# Fitting an antibody Fv to UPF0102 protein AX767_08530

The binder covers a helix of the target, the loop that follows it, and the nearby C-terminal tail, a surface that mixes hydrophobic and charged side chains. The target is UPF0102 protein AX767_08530 from Comamonadaceae, and the binder is an antibody Fv.

Target sequence: MGFLQNNNRTAGSATTTTTKQRGDAAEDAALAHLQDAGLVLVARNYRTPGRGGGEIDLIMRDPRDGTLAFVEVRQRASGTHGGAGGSITHVKQRRIVFAARHYLGRLRSLPPCRFDVVLVEAGTIEWLQGAFDAG

Starting binder: VH: QVQLQQSGAELVKPGASVKLSCKASGYTFTNHELHWVKQRPGQGLEWIGEIDPYDDETNYNQIFEGKATLTVDKSSTTAYLQLSSLTSEDSAVYYCARESILLAAMLYWGQGTSVTVSS VL: DIVMTQSPSSLTVTAGEKVTMTCKSSQSLFDEDLEINYLTWYQQIPGQPPKLLIYWASRRHSGVPDRFTGSGSGTDFTLTISSVQAEDLAVYYCQNTLYKVGTFGVGTKLELK

Folding the sequences together gives this model.
Amino acid sequence: MGFLQNNNRTAGSATTTTTKQRGDAAEDAALAHLQDAGLVLVARNYRTPGRGGGEIDLIMRDPRDGTLAFVEVRQRASGTHGGAGGSITHVKQRRIVFAARHYLGRLRSLPPCRFDVVLVEAGTIEWLQGAFDAG
Amino acid sequence: QVQLQQSGAELVKPGASVKLSCKASGYTFTNHELHWVKQRPGQGLEWIGEIDPYDDETNYNQIFEGKATLTVDKSSTTAYLQLSSLTSEDSAVYYCARESILLAAMLYWGQGTSVTVSS
Amino acid sequence: DIVMTQSPSSLTVTAGEKVTMTCKSSQSLFDEDLEINYLTWYQQIPGQPPKLLIYWASRRHSGVPDRFTGSGSGTDFTLTISSVQAEDLAVYYCQNTLYKVGTFGVGTKLELK
């Protein structure tokens, strides 16, 4: 009965799923995918203080080699953009790196680092390891 | 692995122009700024400027404005430094360097191109 | 327009001695939000391009020996080599990396006696 468990559910509530709810669902799916691949969650929705601060959707650690993966999760509701590729705008990359720099500045030593993108579209997941290089 | 391969040595006459190249490989070219640095024989490092291959935005050290022009060719992943109206003061080794955005440092350096301006 | 001033201009020391050199910036390089100083040290061995030595004023880049220590904050920074070795013969440059205009100090040349 999934979608059809309720009589007339979609007719009266076509807009109940907000952009925030879709973003949260995409992050949950990305996290589950990464955990299934053996990564360990370090932090979620990591934000820096201050104006114009950076944000990282997921910070994951690979226990096999100690690598920290700074993960941007992208969700597309309709595919209205040209191609779903893993490209991240120059501005967004710098905000992610700013937040990563903040996180790493508190560590005693700098572990290996990687910047990943997880694309979530219509229930499918594409994990782009090393989607951009900041190192 | 990131590599910056610079063009060969140049012997040029005063008043001429020269265009130096820096071929980048091992990373997505449009994701990182490239910098150029001058070093005269026996002297220190002088920052010339930077170019962002994403949008061709440039930023120059004031003393090189009018002397240096930075460009890129995205299709060949190559950055260029053009020096105009050459004088003996332009005789130097010229380096290209790529930043590490995370470290806020020039992490990768080309091997340098020697320019000799002789009468 | 940040001016970087290095001193001394050169040092001649005996192998095994401790060496200290300084770098001063005309403006603070401290980022209060990140608590990081945007001061970078490079080593240039004769005939080679510069190589990254210290970033964020005090962090050694991968492969840099323990004898190299960066310290300082704000406008005053120091590079210390605890026991100088023959392979440390080089010129050491500091650089401001706080703004897009990356200026270098004039360098400190290290020579062994």

All structures and binding changes here are computed predictions, not measurements. Numbering is sequential along each chain and follows no antibody scheme. Binder residues are marked heavy or light, and all others belong to the target.

At the start, heavy CDR-H3 lies against the target's Val97, Arg101, Leu104 and tail, while the light chain covers the helix from Phe98 into the following loop.

## 1. Light 59

Phenylalanine in place of light Arg59 likely makes a far tighter binder than the starting design.

The arginine, in CDR-L2, hydrogen-bonds to the backbone of the target's Gly105 and Leu107, where the helix ends. The ring gives up those bonds and lies against both residues, plus Ser109 and Leu110. Light Trp56 also gains contact with Leu110, and light Ile36 with Gly105. Burying this leucine-bearing loop plausibly repays more than exposed hydrogen bonds do. This design becomes the running best.

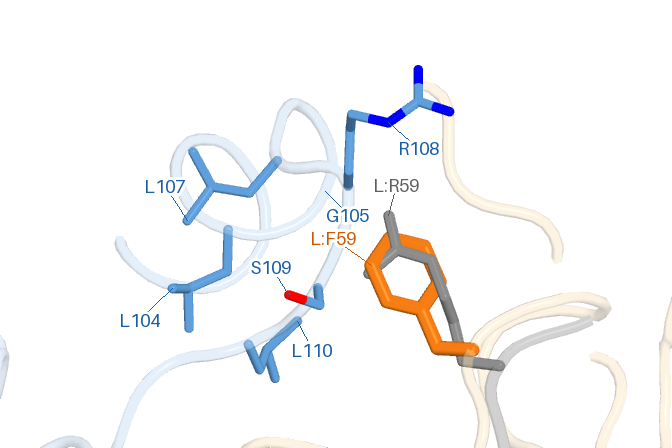
Phenylalanine (orange) in place of light Arg59 (gray), with target residues including Gly105, Leu107 and Leu110 in blue. Only one of the repeated predictions is pictured each time, with dashes for its possible hydrogen bonds; the description keeps to bonds found in a majority of the models.

## 2. Light 35 and 59

With glutamine in place of light Glu35 and tryptophan in place of light Phe59, predicted affinity is far lower than that of the running best.

Light 35, in CDR-L1, only grazes the target's Arg106 either way. Tryptophan keeps most of the loop contacts but loses Leu110, as does light Tyr55, while light Ile36 and light Trp56 lose Gly105. The larger ring may disturb its neighbours, although the lost negative charge could also matter. Neither substitution is kept.

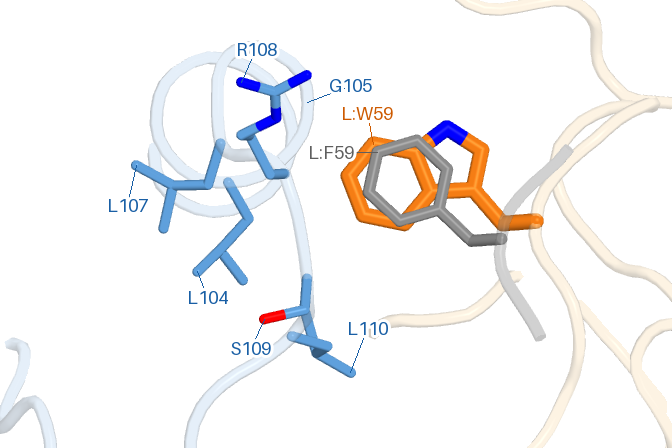
Tryptophan in place of light Phe59, beside target residues Gly105 and Leu107 to Leu110.

## 3. Heavy 100

With asparagine in place of heavy Ser100, the modelled hold on the target is essentially unchanged.

This CDR-H3 serine hydrogen-bonds to the backbone of the target's Ala134 and touches Gly135. Asparagine keeps only the Gly135 contact, and heavy Leu102 trades Val97 for Phe115. That hydrogen bond therefore seems dispensable. Serine stays.

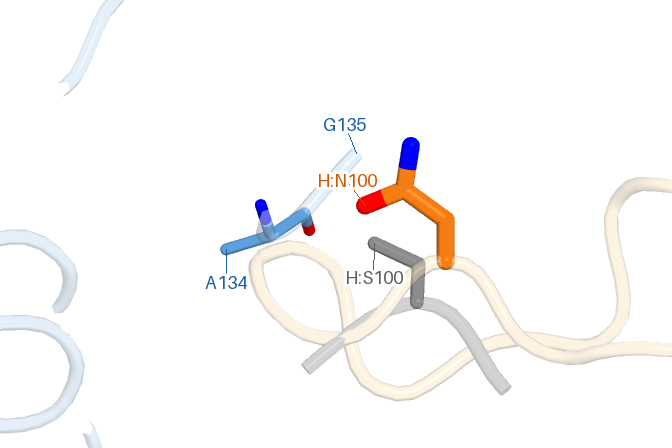
Asparagine in place of heavy Ser100, with the target's Ala134 and Gly135.

## 4. Heavy 102 and light 34

Tyrosine in place of heavy Leu102, with isoleucine in place of light Leu34, is predicted to hurt binding badly.

Heavy Leu102 nestles among the target's Val97, Leu104, Cys113 and Ala134, and its backbone bonds to Arg101 and Ala134. Light Leu34 rests on Phe98, Arg101 and His102. The variant has no reliable placement, so its contacts cannot be read. Tyrosine may fit the hydrophobic pocket poorly, or isoleucine's branching may upset CDR-L1. Both leucines stay.

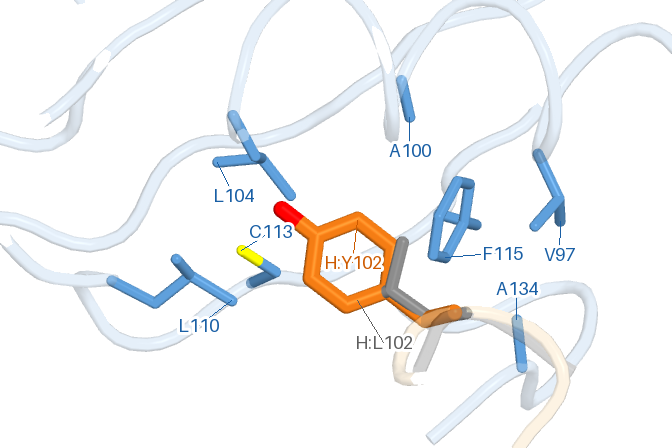
Tyrosine in place of heavy Leu102, laid onto the earlier design's pose near the target's Val97, Leu104 and Cys113.

## 5. Heavy 101 and light 33

The next design puts methionine in place of both heavy Ile101 and light Asp33. It is predicted to be a stronger binder than the running best.

Heavy Met101 keeps the packing against the target's Arg94, Val97 and Ala134, though it loses a backbone bond to Ala134. Light Asp33 only brushes the Pro49 loop and His102, whereas light Met33 reaches Phe98. Heavy Asn31 and heavy His32 also gain hydrogen bonds to Asp133. Flexible nonpolar chains may settle well along the helix, but neither substitution can be credited alone. Both are carried forward.

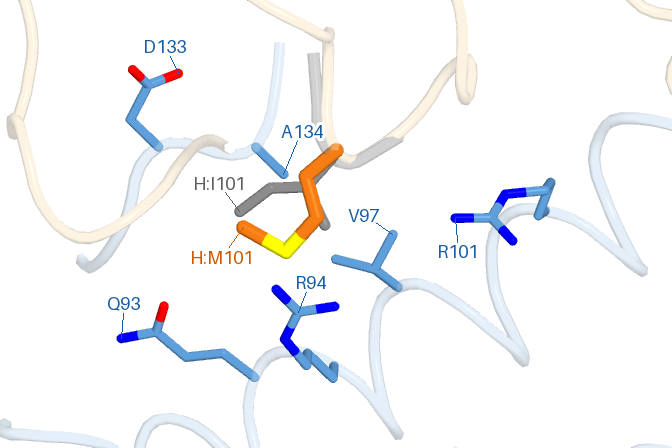
Methionine in place of heavy Ile101, among the target's Arg94, Val97, Arg101 and Ala134.

## 6. Light 33

Glutamate in place of light Met33 likely makes the binder neither tighter nor looser.

Glutamate also reaches the target's Phe98. Since a charged chain does about as well as a nonpolar one, length may matter more here than polarity. Methionine stays.

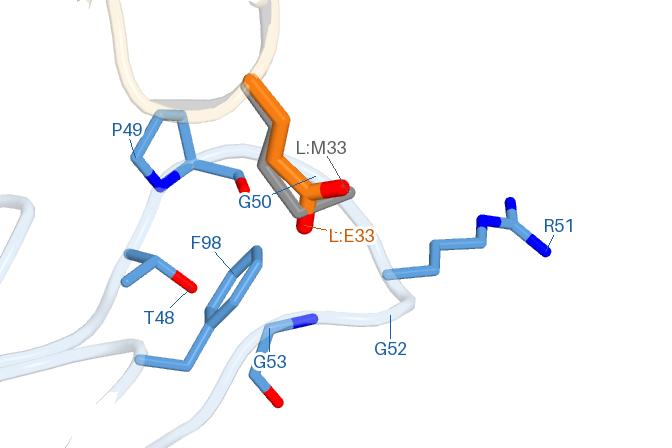
Glutamate in place of light Met33, near the target's Phe98 and the loop from Thr48 to Gly53.

## 7. Heavy 31

With alanine in place of heavy Asn31, computed affinity is about the same as that of the running best.

This CDR-H1 asparagine hydrogen-bonds to the target's Gln93 and the backbone of Asp133, while alanine simply touches Asp133. The lost bonds apparently contribute little, perhaps because water serves equally well as a partner. Asparagine stays.

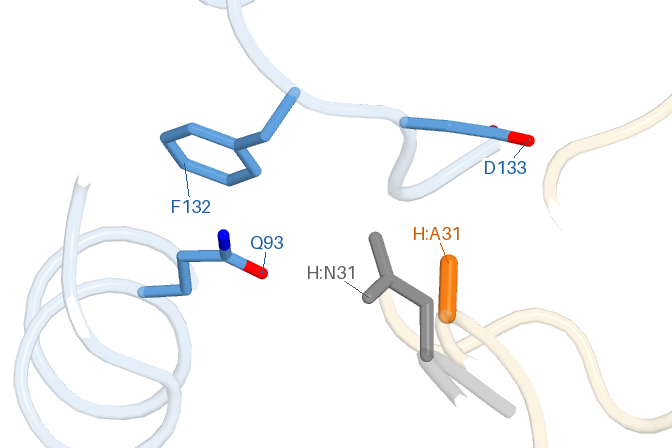
Alanine in place of heavy Asn31, with the target's Gln93, Phe132 and Asp133.

## 8. Heavy 98 and 102

With lysine in place of heavy Arg98 and arginine in place of heavy Leu102, the predicted hold loosens greatly.

Heavy Arg98 hydrogen-bonds to the backbone of the target's final residue, Gly135, and heavy Leu102 occupies the hydrophobic pocket. No dependable arrangement of the complex emerges. Burying a charge beside Val97 and Leu104 is a plausible cost, though lysine may also replace arginine's bonding poorly. Both substitutions are dropped.

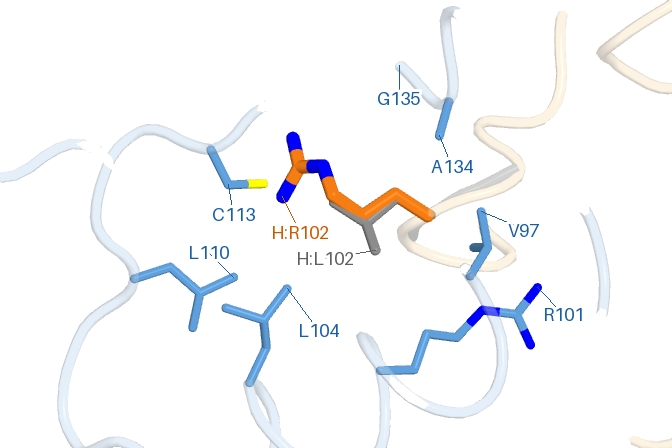
Arginine in place of heavy Leu102, with the target's Val97, Arg101, Leu104 and Cys113.

## 9. Heavy 52 and 100

Glutamine in place of heavy Asp52, with arginine in place of heavy Ser100, is expected to hurt binding severely.

Heavy Asp52, in CDR-H2, forms a salt bridge with the target's Arg94, and heavy Ser100 now bonds to the backbone of Gly135. The variant's position on the target is uncertain. Glutamine cannot make a salt bridge, and arginine may crowd a site that accepts the smaller asparagine. Either could be responsible, and neither is kept.

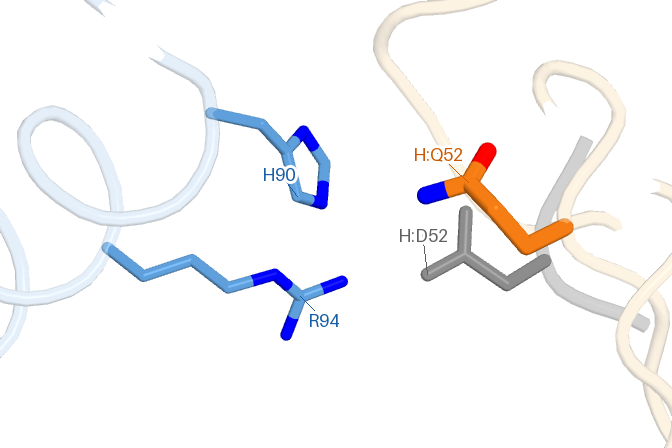
Glutamine in place of heavy Asp52, laid onto the earlier design's pose beside the target's His90 and Arg94.

## 10. Light 35 and 59

This design has glutamine in place of light Glu35 and tyrosine in place of light Phe59. It is modelled as a weaker binder than the running best.

Tyrosine hydrogen-bonds to the backbone of the target's Gly105 and Leu107, as the original arginine does, but packs only against Ser109 and Leu110. Light Gln35 touches Arg106 without the earlier backbone bond, and light Tyr38 loses its grip on Arg101. Broad packing again seems preferable to polar bonds at light 59. However, design 2 also carries light Gln35, which could contribute to both losses. The running best stands.

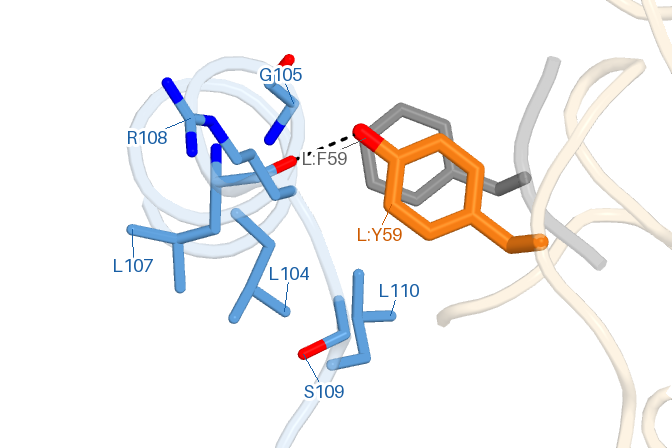
Tyrosine in place of light Phe59, against the target's Gly105, Leu107, Ser109 and Leu110.

## 11. Heavy 104 and light 61

Lysine in place of heavy Ala104, with asparagine in place of light His61, likely makes a tighter binder.

The alanine, in CDR-H3, hardly reaches the target's Arg101, whereas lysine lies against it. Heavy Leu102 also regains packing on Arg101, and the backbone of heavy Thr28 bonds to Asp133. Lysine and arginine are both positive, so any benefit there presumably comes from their hydrocarbon portions. Light 61 makes no lasting contact in either form, but an indirect effect remains possible. Both substitutions enter the running best.

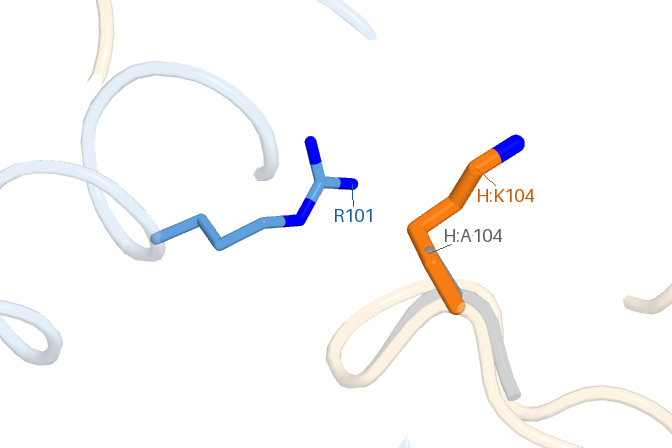
Lysine in place of heavy Ala104, beside the target's Arg101.

## 12. Heavy 98 and 102

With valine in place of heavy Arg98 and phenylalanine in place of heavy Leu102, expected affinity is far lower.

Again the complex cannot be placed with confidence. Valine has no side-chain donor for the target's Gly135. Phenylalanine is hydrophobic but, like tyrosine and arginine, larger than leucine, so the pocket may be limited by size. This remains an inference, because heavy 102 never changes alone. Neither substitution is kept.

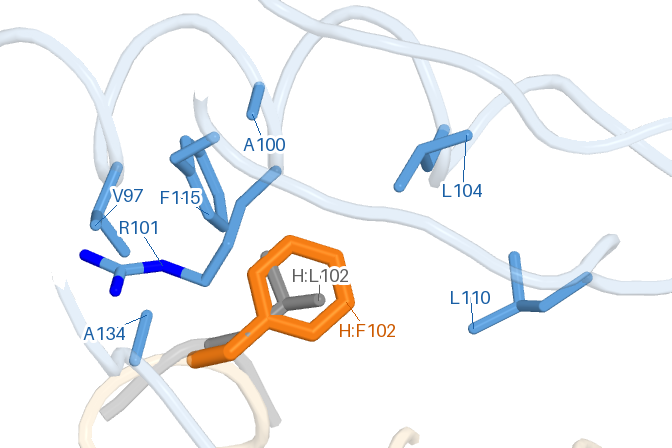
Phenylalanine in place of heavy Leu102, among the target's Val97, Arg101, Leu104 and Phe115.

## 13. Heavy 32 and 103

With tyrosine in place of heavy His32 and arginine in place of heavy Leu103, the computed hold loosens sharply.

The histidine bonds to the target's Asp133 and packs along the tail through Gly135. Tyrosine reaches only Asp133, bonding to its backbone. Heavy Leu103 skims Leu110, while the arginine bonds to Gly135. Heavy Thr28, heavy Asn31 and heavy Arg98 all lose their bonds to the tail. Disrupting this network may outweigh the gains elsewhere, including a salt bridge from light Glu35 to Arg106. Both substitutions are dropped.

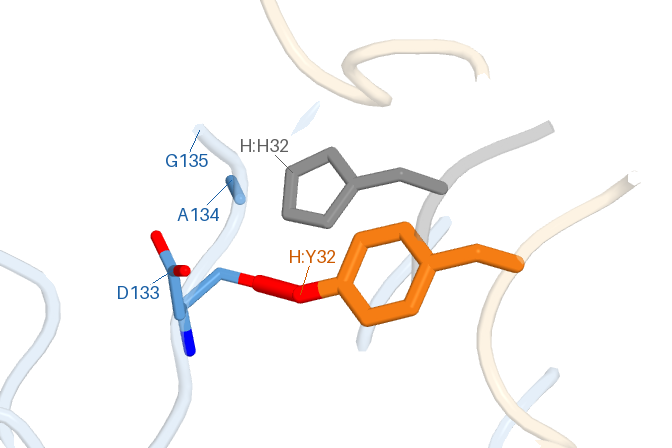
Tyrosine in place of heavy His32, with the target's Asp133, Ala134 and Gly135.

## 14. Heavy 103 and 104

Proline in place of heavy Leu103, with leucine in place of heavy Lys104, is predicted to hurt binding greatly.

The original residues graze the target's Leu110 and lie against Arg101, respectively, and the variant has no trustworthy docking. Proline restricts the backbone and could distort CDR-H3 right beside heavy Leu102, though losing the lysine may also count. The running best stays.

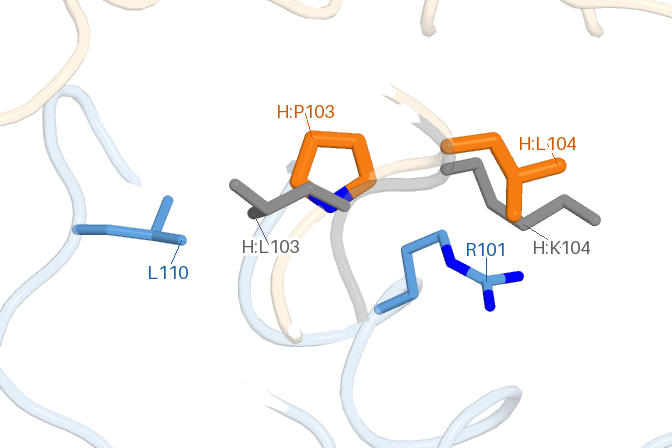
Proline in place of heavy Leu103 and leucine in place of heavy Lys104, laid onto the earlier design's pose near the target's Arg101 and Leu110.

## 15. Heavy 28

Aspartate in place of heavy Thr28 gives a binder predicted to be neither stronger nor weaker.

The threonine's backbone bonds to the target's Asp133, which the aspartate scarcely touches. As at heavy 31, a peripheral hydrogen bond seems to matter little. Threonine stays.

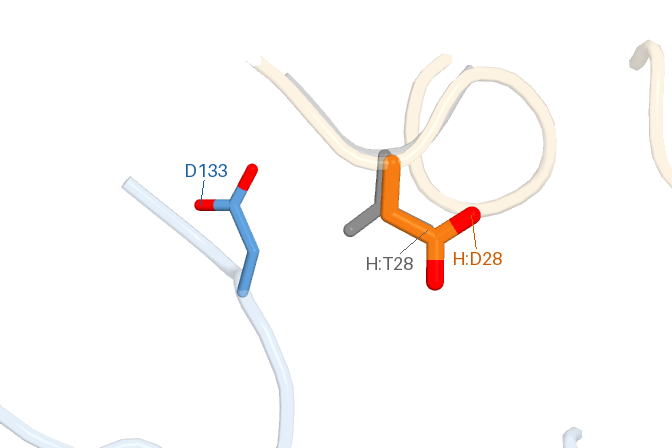
Aspartate in place of heavy Thr28, near the target's Asp133.

## What the predictions favor

Design 11 is the best overall, with predicted binding far stronger than at the start and a confidently modelled interface. It carries heavy Met101, heavy Lys104, light Met33, light Phe59 and light Asn61.

Final binder: VH: QVQLQQSGAELVKPGASVKLSCKASGYTFTNHELHWVKQRPGQGLEWIGEIDPYDDETNYNQIFEGKATLTVDKSSTTAYLQLSSLTSEDSAVYYCARESMLLKAMLYWGQGTSVTVSS VL: DIVMTQSPSSLTVTAGEKVTMTCKSSQSLFDEMLEINYLTWYQQIPGQPPKLLIYWASFRNSGVPDRFTGSGSGTDFTLTISSVQAEDLAVYYCQNTLYKVGTFGVGTKLELK

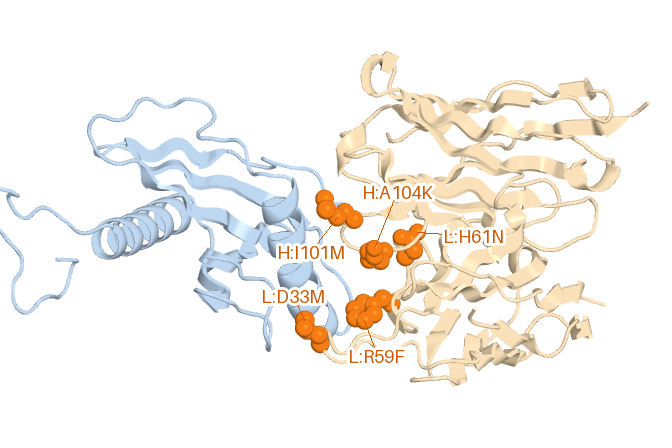
The final complex, with the target pale blue, the binder pale orange and the side chains that differ from the start as orange spheres.

The predictions favor broad, well-fitted packing along the helix and its following loop. The clearest preference is phenylalanine at light 59, covering the target's Gly105 and Leu107 to Leu110. Evidence from paired substitutions supports leucine at heavy 102 in the Val97 and Leu104 pocket, leucine at light 34, and long, flexible chains at heavy 101, heavy 104 and light 33.

Among the polar contacts, the favored designs keep heavy Asp52 opposite the target's Arg94, with heavy His32 and heavy Arg98 holding the tail. Heavy 28 and 31 tolerate the changes tried, and heavy 100 accepts serine or asparagine.

The predictions discourage larger residues at heavy 102, arginine at heavy 100, arginine or proline at heavy 103, and tyrosine or tryptophan at light 59 alongside light Gln35. Each warning comes from a double substitution, so the blame on any single residue is provisional.